# Reading a nanobody interface, edit by edit

The starting design is a 123-residue nanobody modelled against a bacterial oxidative damage protection protein. Its CDR2 lies along a target helix and the loop that follows, while CDR3 reaches from that helix toward the target's N-terminus. Every structure here is computed, and every verdict on binding comes from a prediction about the interface, not a measurement.

Target: MPEADPNRLVHCKKLDRELPGLAKPPFPTDLGKFVYENVSKEAWDLWLQESVRYINTYRVDLSSREGTEFMMKQLRIWLGLEEGEQAATAWTPPEE

Starting nanobody: EVQLVESGGRLVRTGGSLRLSCAASGFTSDEVIIGWFRQAPGKEREVVAAILVINDYATHASFVKGRFTISRDNAKNTVYLQMNSLKPEDTAVYYCAATYLGFWGSGGDYDYWGQGTQVTVSS

In silico complex, binder last:
């Protein structure tokens, strides 16, 4: 599991603050590099919580490429790298 | 660090049953997927079943559905693969593998792998 690197601050694009980033990229793709450079550990933990909700709501097949592709699309939307609406989940956030 | 140790592989007859165990330790969170994979000689490795540790949500490949069941004993940090109605085509080395959630996006590769356990199903 990627831990925070308290000595390496990133400008977290999700939380819009200077915060500790991950100690290493979460995966070896361009998306993983983007997260390493632009997403704080705090924000990444929020994404991991969201991903559990997506898996539960859509019964994501953990044994398939289609399941992986669904999750990666949600991550790109969550990060603002892809336009589109986030898939609905069973949890409804408080009204803002 | 993360360690995965499989056990239980042996020779069984067609139609028989077998339970594989994977002792899994060293994880720093429960946001983990643990899976069983298999590889027969001359074939590509394929996913058999997977389980999300945080809530025990499990999926199974269609070719084993109804015959194999993945489960987990949280108290013992052990993941099982119950294999019923075994066929000769189930003969393979079975691997336990694990990855932290959100990172199987590079083609489904898991980060941590056990050494494998041989299952042989005789005619």
């Amino acid at each position: 599991m990627p831990e925070a690197d308290p000595n390496r601050l990133v400008h977290c694009k999700k939380l819009d603050r200077e915060l500790p980033g991950l100690a290493k990229p979460p995966f070896p793709t361009d998306l993983g590099k983007f997260v390493y450079e632009n997403v704080s550990k705090e924000a990444w933990d929020l994404w991991l919580q969201e991903s559990v909700r997506y898996i539960n709501t859509y019964r994501v097949d953990l044994s398939s490429r289609e399941g992986t592709e669904f999750m990666m699309k949600q991550l790109r939307i969550w990060l603002g790298l892809e336009e589109g609406e986030q898939a609905a989940t069973a949890w409804t956030p408080p009204e803002e | 660090e993360v360690q995965l140790v499989e056990s239980g592989g042996r020779l069984v007859r067609t139609g028989g049953s077998l339970r594989l165990s994977c002792a899994a330790s060293g994880f720093t969170s429960d946001e983990v997927i643990i899976g069983w994979f298999r590889q027969a000689p001359g074939k590509e490795r394929e996913v058999v079943a997977a389980i999300l540790v945080i809530n025990d949500y499990a999926t199974h490949a269609s070719f084993v559905k109804g015959r194999f069941t993945i489960s987990r004993d949280n108290a013992k940090n052990t993941v099982y693969l119950q294999m019923n109605s075994l066929k000769p085509e189930d003969t393979a080395v079975y691997y336990c593998a694990a990855t932290y959630l959100g990172f199987w996006g590079s083609g489904g590769d898991y980060d941590y792998w056990g050494q494998g356990t041989q299952v042989t199903v005789s005619s």

Residues are numbered sequentially along each chain, without an antibody scheme. In CDR2, Leu52 and Tyr57 rest against target Ile55, while Tyr57 and Thr59 hydrogen-bond to the target loop between Arg59 and Ser63. In CDR3, Tyr100 meets target Met1, Leu101 lies on the helix, Phe103 covers target Pro2 and Pro26, and Trp104 sits among target Leu62, Thr68 and Met71.

Each candidate is built from the best design so far, called the reference, and compared with it.

## 1. Ser106Gln

Ser106Gln scores about level with the reference. This CDR3 serine rests on target Pro28, whereas the longer glutamine only grazes target Thr68. The proline contact apparently counts for little, and the starting design remains the reference.

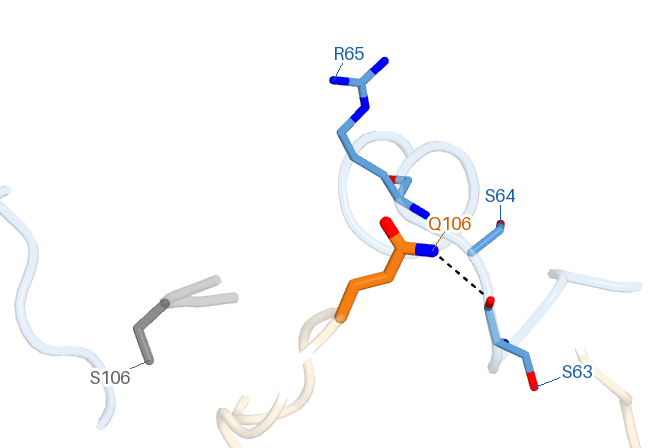
Ser106Gln, with the old binder overlaid on the new pose, shows the old side chain in gray, the new in orange, and target Ser63, Ser64 and Arg65 in blue. Each close-up shows one of several predicted models, with close polar atoms joined by dashes; the text counts only contacts that most of the models share.

## 2. Tyr57Arg

Tyr57Arg underperforms in silico. The CDR2 tyrosine lies against target Ile55, Arg59, Val60 and Leu62 and hydrogen-bonds to the backbone of Arg59 and Val60. The variant has no reliable pose, but a flexible, positive side chain plausibly suits neither the hydrophobic residues nor the target's own arginine. Tyrosine stays.

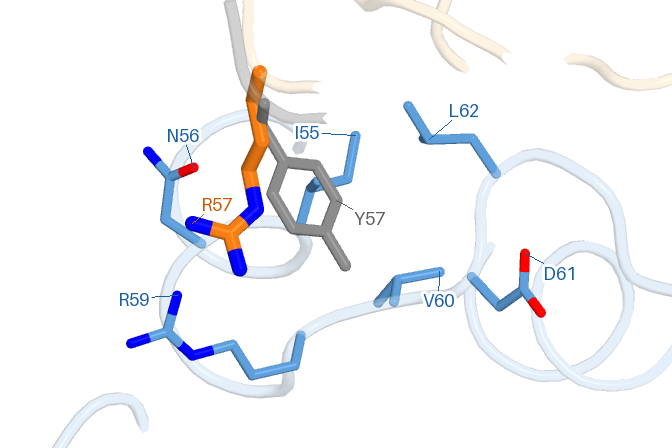
Tyr57Arg is shown beside target Ile55, Arg59, Val60 and Leu62.

## 3. Leu101Asp/Gly107Ala

Leu101Asp/Gly107Ala comes out far behind in the prediction and is dropped. In the reference CDR3, Leu101 leans on target Ser51 and Ile55, and Gly107 brushes target Arg65. The candidate cannot be placed with confidence. Putting a carboxylate against isoleucine is a likely cost, although the two edits cannot be judged separately.

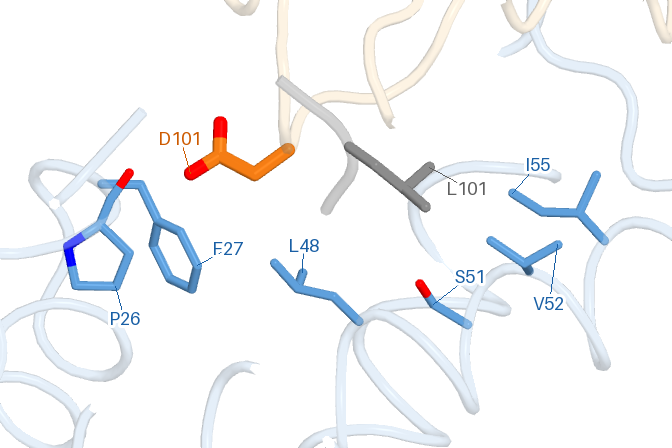
Leu101Asp is overlaid on the earlier pose near target Leu48, Ser51, Val52 and Ile55.

## 4. Leu52Gly

With Leu52Gly, the design scores far below the reference. Glycine removes the CDR2 side chain that covers target Ile55 and may also loosen the backbone. Either could matter, and the modelled pose is too uncertain to tell. Leucine is retained.

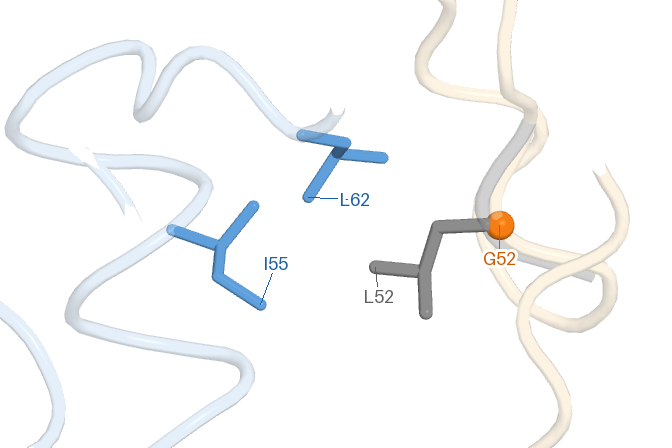
Leu52Gly is superimposed on the earlier pose beside target Ile55 and Leu62.

## 5. Phe103Ser

Phe103Ser outperforms the reference in silico and takes its place. The CDR3 phenylalanine presses on target Pro2 and Pro26, while serine only skims those prolines and Phe27. Elsewhere, binder Tyr110 gains a hydrogen bond to the backbone of target Leu62, binder Thr59 loses one to target Ser63, and binder Trp104 leaves target Met71.

These mixed changes do not clearly explain the gain. Perhaps a small polar residue lets CDR3 settle more comfortably than a bulky ring does.

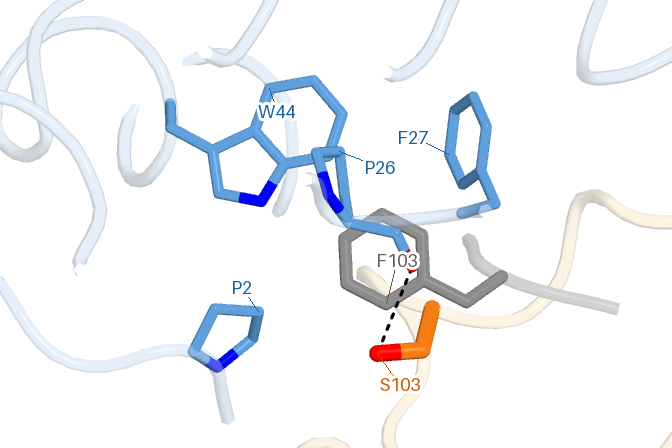
Phe103Ser appears with target Pro2, Pro26, Phe27 and Trp44.

## 6. Tyr100Ala/Gly102Thr

The pair Tyr100Ala/Gly102Thr scores below the reference. In CDR3, alanine gives up most of the tyrosine's contact with target Met1, while threonine fills space against target Trp44 and Leu48 that glycine hardly reaches. Binder Thr59 gains contacts with target Leu62 and Ser63, but binder Ile33 and Tyr110 lose theirs with Leu62.

The losses may outweigh the new packing, though neither edit can be blamed alone. Both are discarded.

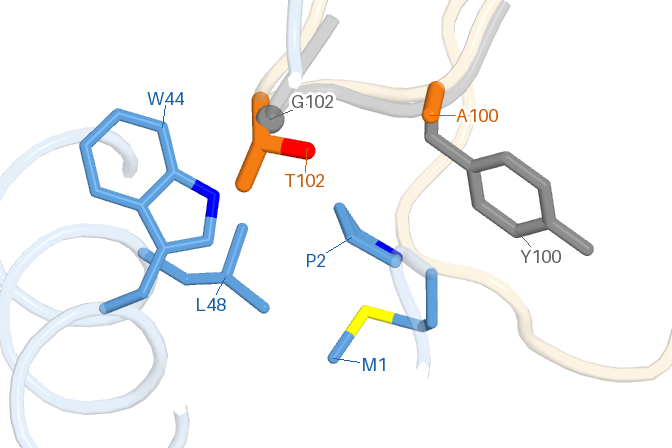
Tyr100Ala/Gly102Thr is drawn with target Met1, Pro2, Trp44 and Leu48.

## 7. Trp104Phe

Trp104Phe underperforms by a wide margin in silico. In the reference, this CDR3 tryptophan spans target Val60, Leu62 and Thr68. Phenylalanine sits against Thr68 and Met71 instead, with a hydrogen bond from its backbone to Thr68, and binder Tyr110 loses its bond to target Leu62.

The smaller ring seems unable to bridge the target's loop and helix, so being aromatic is probably not enough. Tryptophan stays.

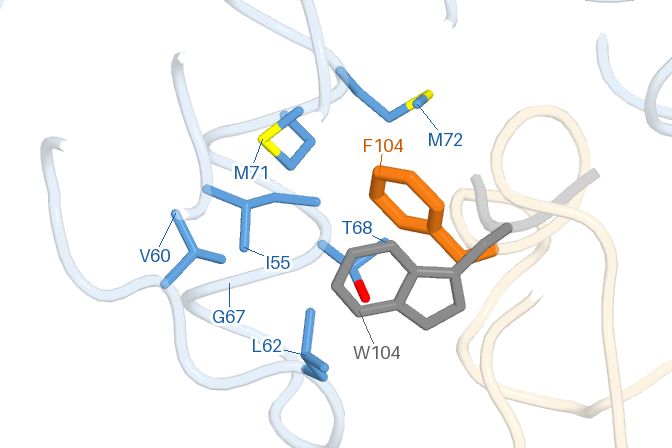
Trp104Phe is shown among target Val60, Leu62, Thr68 and Met71.

## 8. Trp104Ile

Trp104Ile also comes out far behind in the prediction, leaving the reference unchanged. No dependable pose shows what becomes of the contacts with target Val60, Leu62 and Thr68. Taken with phenylalanine, the result suggests that this site favors the broad indole ring over smaller hydrophobic groups.

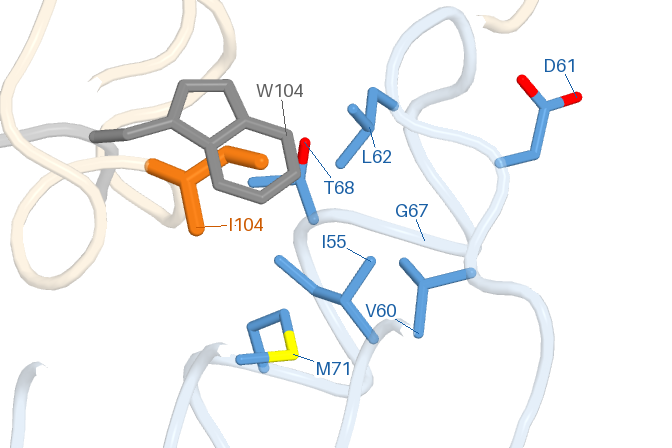
Trp104Ile appears near target Val60, Leu62, Thr68 and Met71.

## 9. Tyr57Trp

Tyr57Trp scores far below the reference and is set aside. Tyrosine combines a ring against target Ile55, Arg59 and Leu62 with hydrogen bonds to the target backbone. Tryptophan is larger and lacks the hydroxyl, so it probably cannot reproduce that geometry, although its own placement is uncertain.

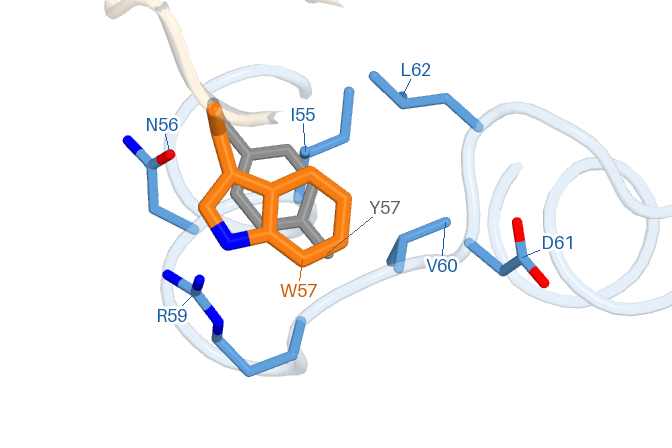
Tyr57Trp is laid over the earlier pose beside target Ile55, Arg59, Val60 and Leu62.

## 10. Tyr57Arg

Tyr57Arg, now in a binder carrying Ser103, underperforms heavily in silico. Again there is no trustworthy pose to set against tyrosine's packing and its bonds to the backbone of target Arg59 and Val60. The change in CDR3 does not appear to make arginine acceptable in CDR2, and the reference holds.

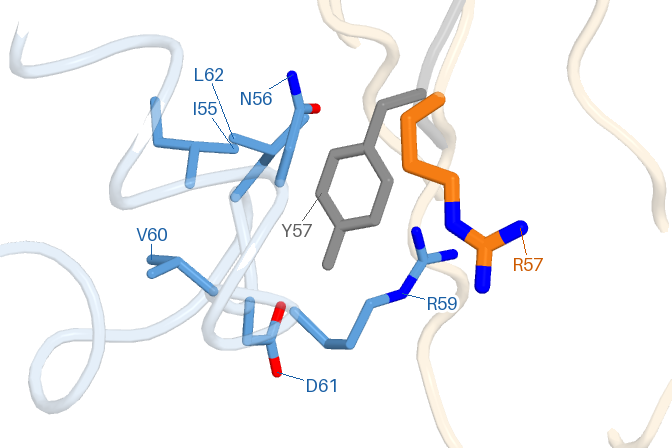
Tyr57Arg is overlaid on the earlier pose with target Ile55, Arg59, Val60 and Leu62.

## 11. Gly107Val

Gly107Val comes out ahead in the prediction and becomes the reference. Where the CDR3 glycine only brushes target Arg65 and Thr68, valine nestles against Ser63, Ser64 and Arg65. The backbones of binder Ala50 and Thr59 gain hydrogen bonds to target Ser63, and Thr59 also meets target Leu62.

In exchange, binder Glu31, Ile54 and Trp104 lose their packing with target Leu48, Val52 and Val60, respectively. A closer fit around Ser63 seems to be worth that price.

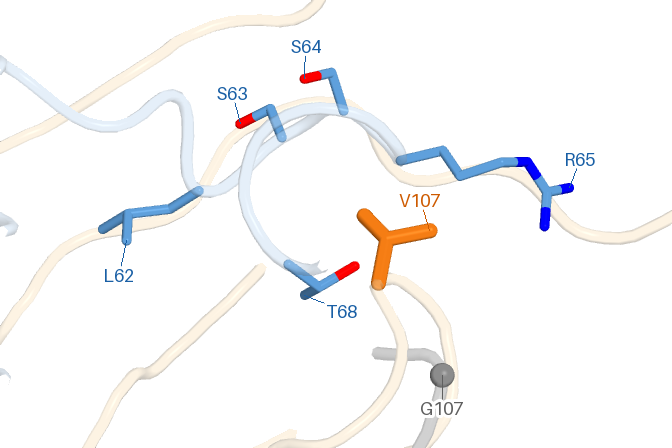
Gly107Val, with the old binder overlaid on the new pose, is shown beside target Ser63, Ser64 and Arg65.

## 12. Gly102Val/Val107Tyr

Gly102Val/Val107Tyr scores above the reference, and both edits are carried forward. Val102 turns glycine's glancing contacts into packing against target Pro2, Trp44 and Leu48, a nonpolar patch suited to its branched side chain. Tyr107 lies along target Ser64 and Arg65 but gives up Ser63.

Binder Glu31 and Leu101 also pick up target Leu48, and binder Trp104 regains target Met71. Filling the nonpolar patch is a plausible explanation, but the gain belongs to the pair.

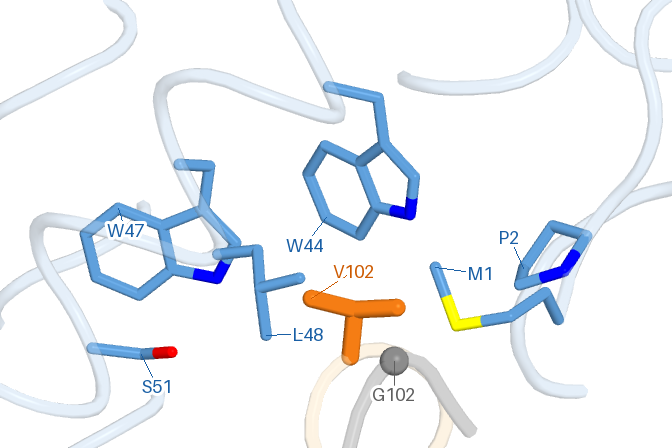
Gly102Val is drawn with target Pro2, Trp44, Trp47 and Leu48.

## 13. Tyr57Asn

In the prediction, Tyr57Asn comes out far behind. The short amide only grazes target Ile55, Val60 and Leu62 and makes none of tyrosine's bonds to the target backbone. Nearby, a backbone hydrogen bond to target Ser63 passes from binder Thr59 to binder Ala61. A polar group seems of little use here without the ring's reach and surface, so tyrosine stays.

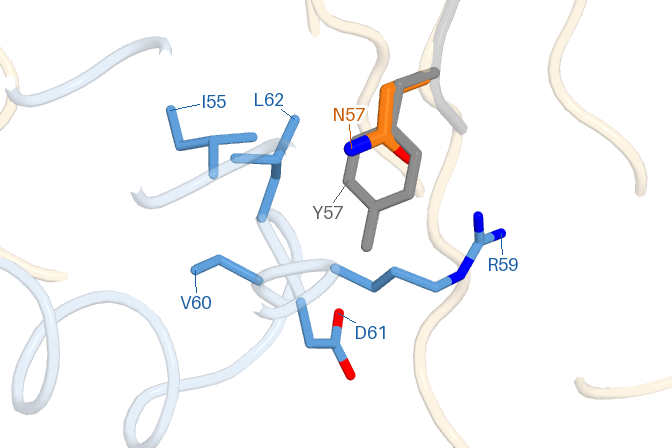
Tyr57Asn appears beside target Ile55, Arg59, Val60 and Leu62.

## 14. Tyr107Gly

Tyr107Gly underperforms sharply in silico and is not kept. It removes the side chain lying on target Ser64 and Arg65, and the resulting pose is unreliable. This supports a role for packing at binder position 107, since Val102 does not sustain the gain when paired with glycine there. Earlier references could be placed with Gly107, however, so the lost contacts may not be the whole explanation.

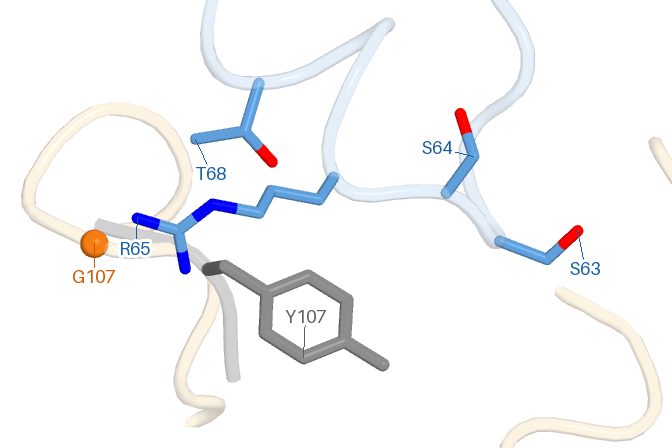
Tyr107Gly is shown with target Ser63, Ser64, Arg65 and Thr68.

## 15. Val102Lys

Val102Lys scores below the reference. Lysine keeps valine's contacts with target Pro2, Trp44 and Leu48, reaches Met1, and hydrogen-bonds to Trp44 through its backbone. Meanwhile, binder Thr59 loses its bond to target Asp61. Touching more of the target need not help, perhaps because a charged group is costly beside a nonpolar patch. Valine remains.

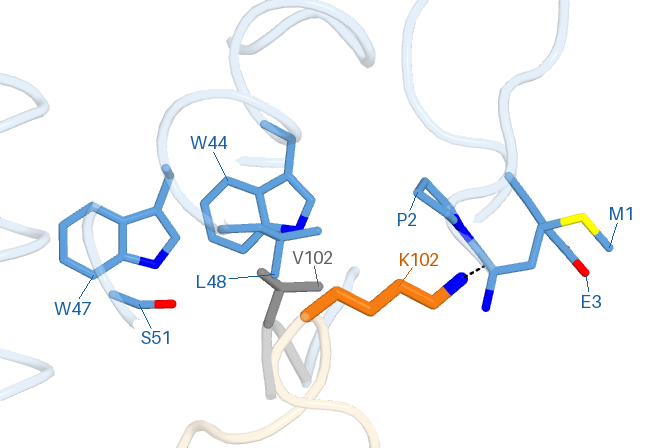
Val102Lys is drawn near target Met1, Pro2, Trp44 and Leu48.

## 16. Tyr57Arg

Tyr57Arg, this time alongside Val102 and Tyr107, comes out far behind in the prediction. Here the arginine can be placed, and it only skims target Ile55, Arg59 and Leu62. Tyrosine's bonds to the target backbone are gone, as is the bond from binder Thr59 to target Asp61. Length alone appears to be no substitute for the ring and hydroxyl, and the reference stands.

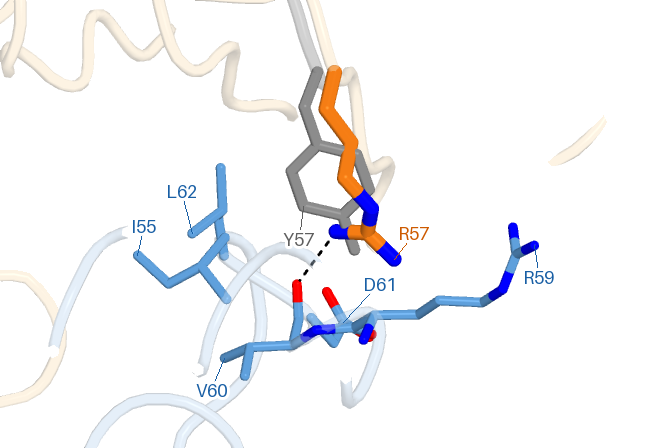
Tyr57Arg appears with target Ile55, Arg59, Asp61 and Leu62.

## 17. Val102Glu/Trp104Gln

Val102Glu/Trp104Gln scores far below the reference, and neither edit is kept. Glutamate still lies against target Pro2, Trp44 and Leu48, but brings a charge to them. Glutamine trades tryptophan's packing with target Leu62, Thr68 and Met71 for faint contact with Phe27, Thr68 and Met72. Binder Thr59 again loses its bond to target Asp61. Earlier results make both edits suspect, but their shares are unknown.

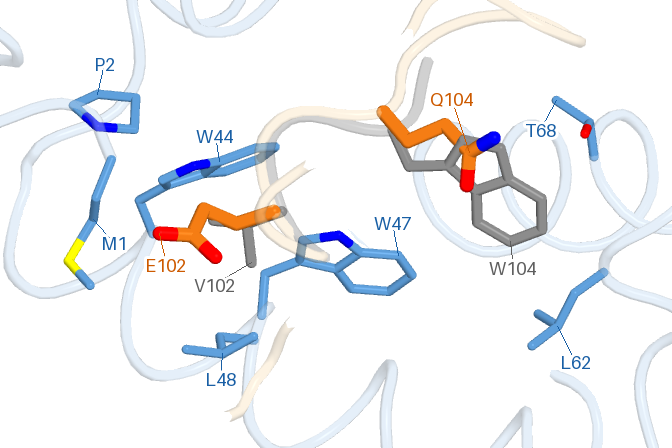
Val102Glu/Trp104Gln is shown with target Pro2, Trp44, Leu48, Leu62 and Thr68.

## The final design

The best of the series is candidate 12, which differs from the start by Gly102Val/Phe103Ser/Gly107Tyr. It scores far above the starting design, and its interface is predicted with confidence.

Final nanobody: EVQLVESGGRLVRTGGSLRLSCAASGFTSDEVIIGWFRQAPGKEREVVAAILVINDYATHASFVKGRFTISRDNAKNTVYLQMNSLKPEDTAVYYCAATYLVSWGSYGDYDYWGQGTQVTVSS

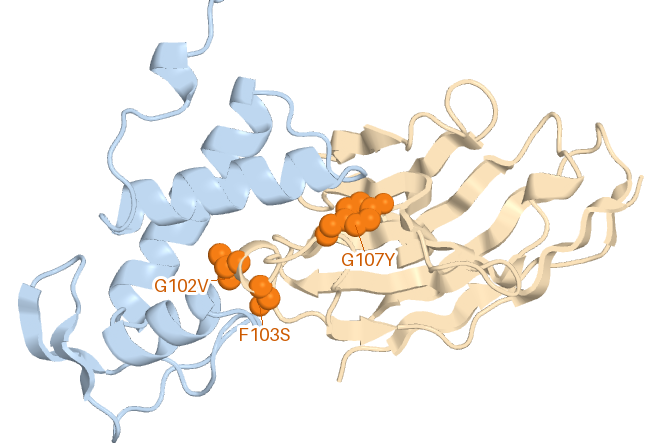
The whole final complex shows the target in pale blue, the binder in pale orange, and the side chains of Gly102Val/Phe103Ser/Gly107Tyr as orange spheres.

## What this target wants from a binder

The predictions favor two specific aromatic anchors around target Leu62. Binder Tyr57 combines ring packing with hydrogen bonds to the target backbone, and outscores arginine, asparagine and tryptophan. Binder Trp104 bridges target loop and helix, and far outscores phenylalanine and isoleucine.

Around them, the models favor hydrophobic cover for target Ile55, supplied by binder Leu52 and probably Leu101. Binder Thr59 adds hydrogen bonds along target Asp61 to Ser63, though no candidate tests a replacement. In CDR3, the preferred combination is a nonpolar valine at 102 facing target Trp44 and Leu48, a small serine at 103, and a side chain at 107, such as valine or tyrosine, that reaches target Ser64 and Arg65.

The predictions argue against charges facing the hydrophobic patches, glycine at binder positions 52 and 107, and phenylalanine at 103. They also disfavor the aromatic swaps tried at both anchors, where exact size and shape seem to matter more than chemical family.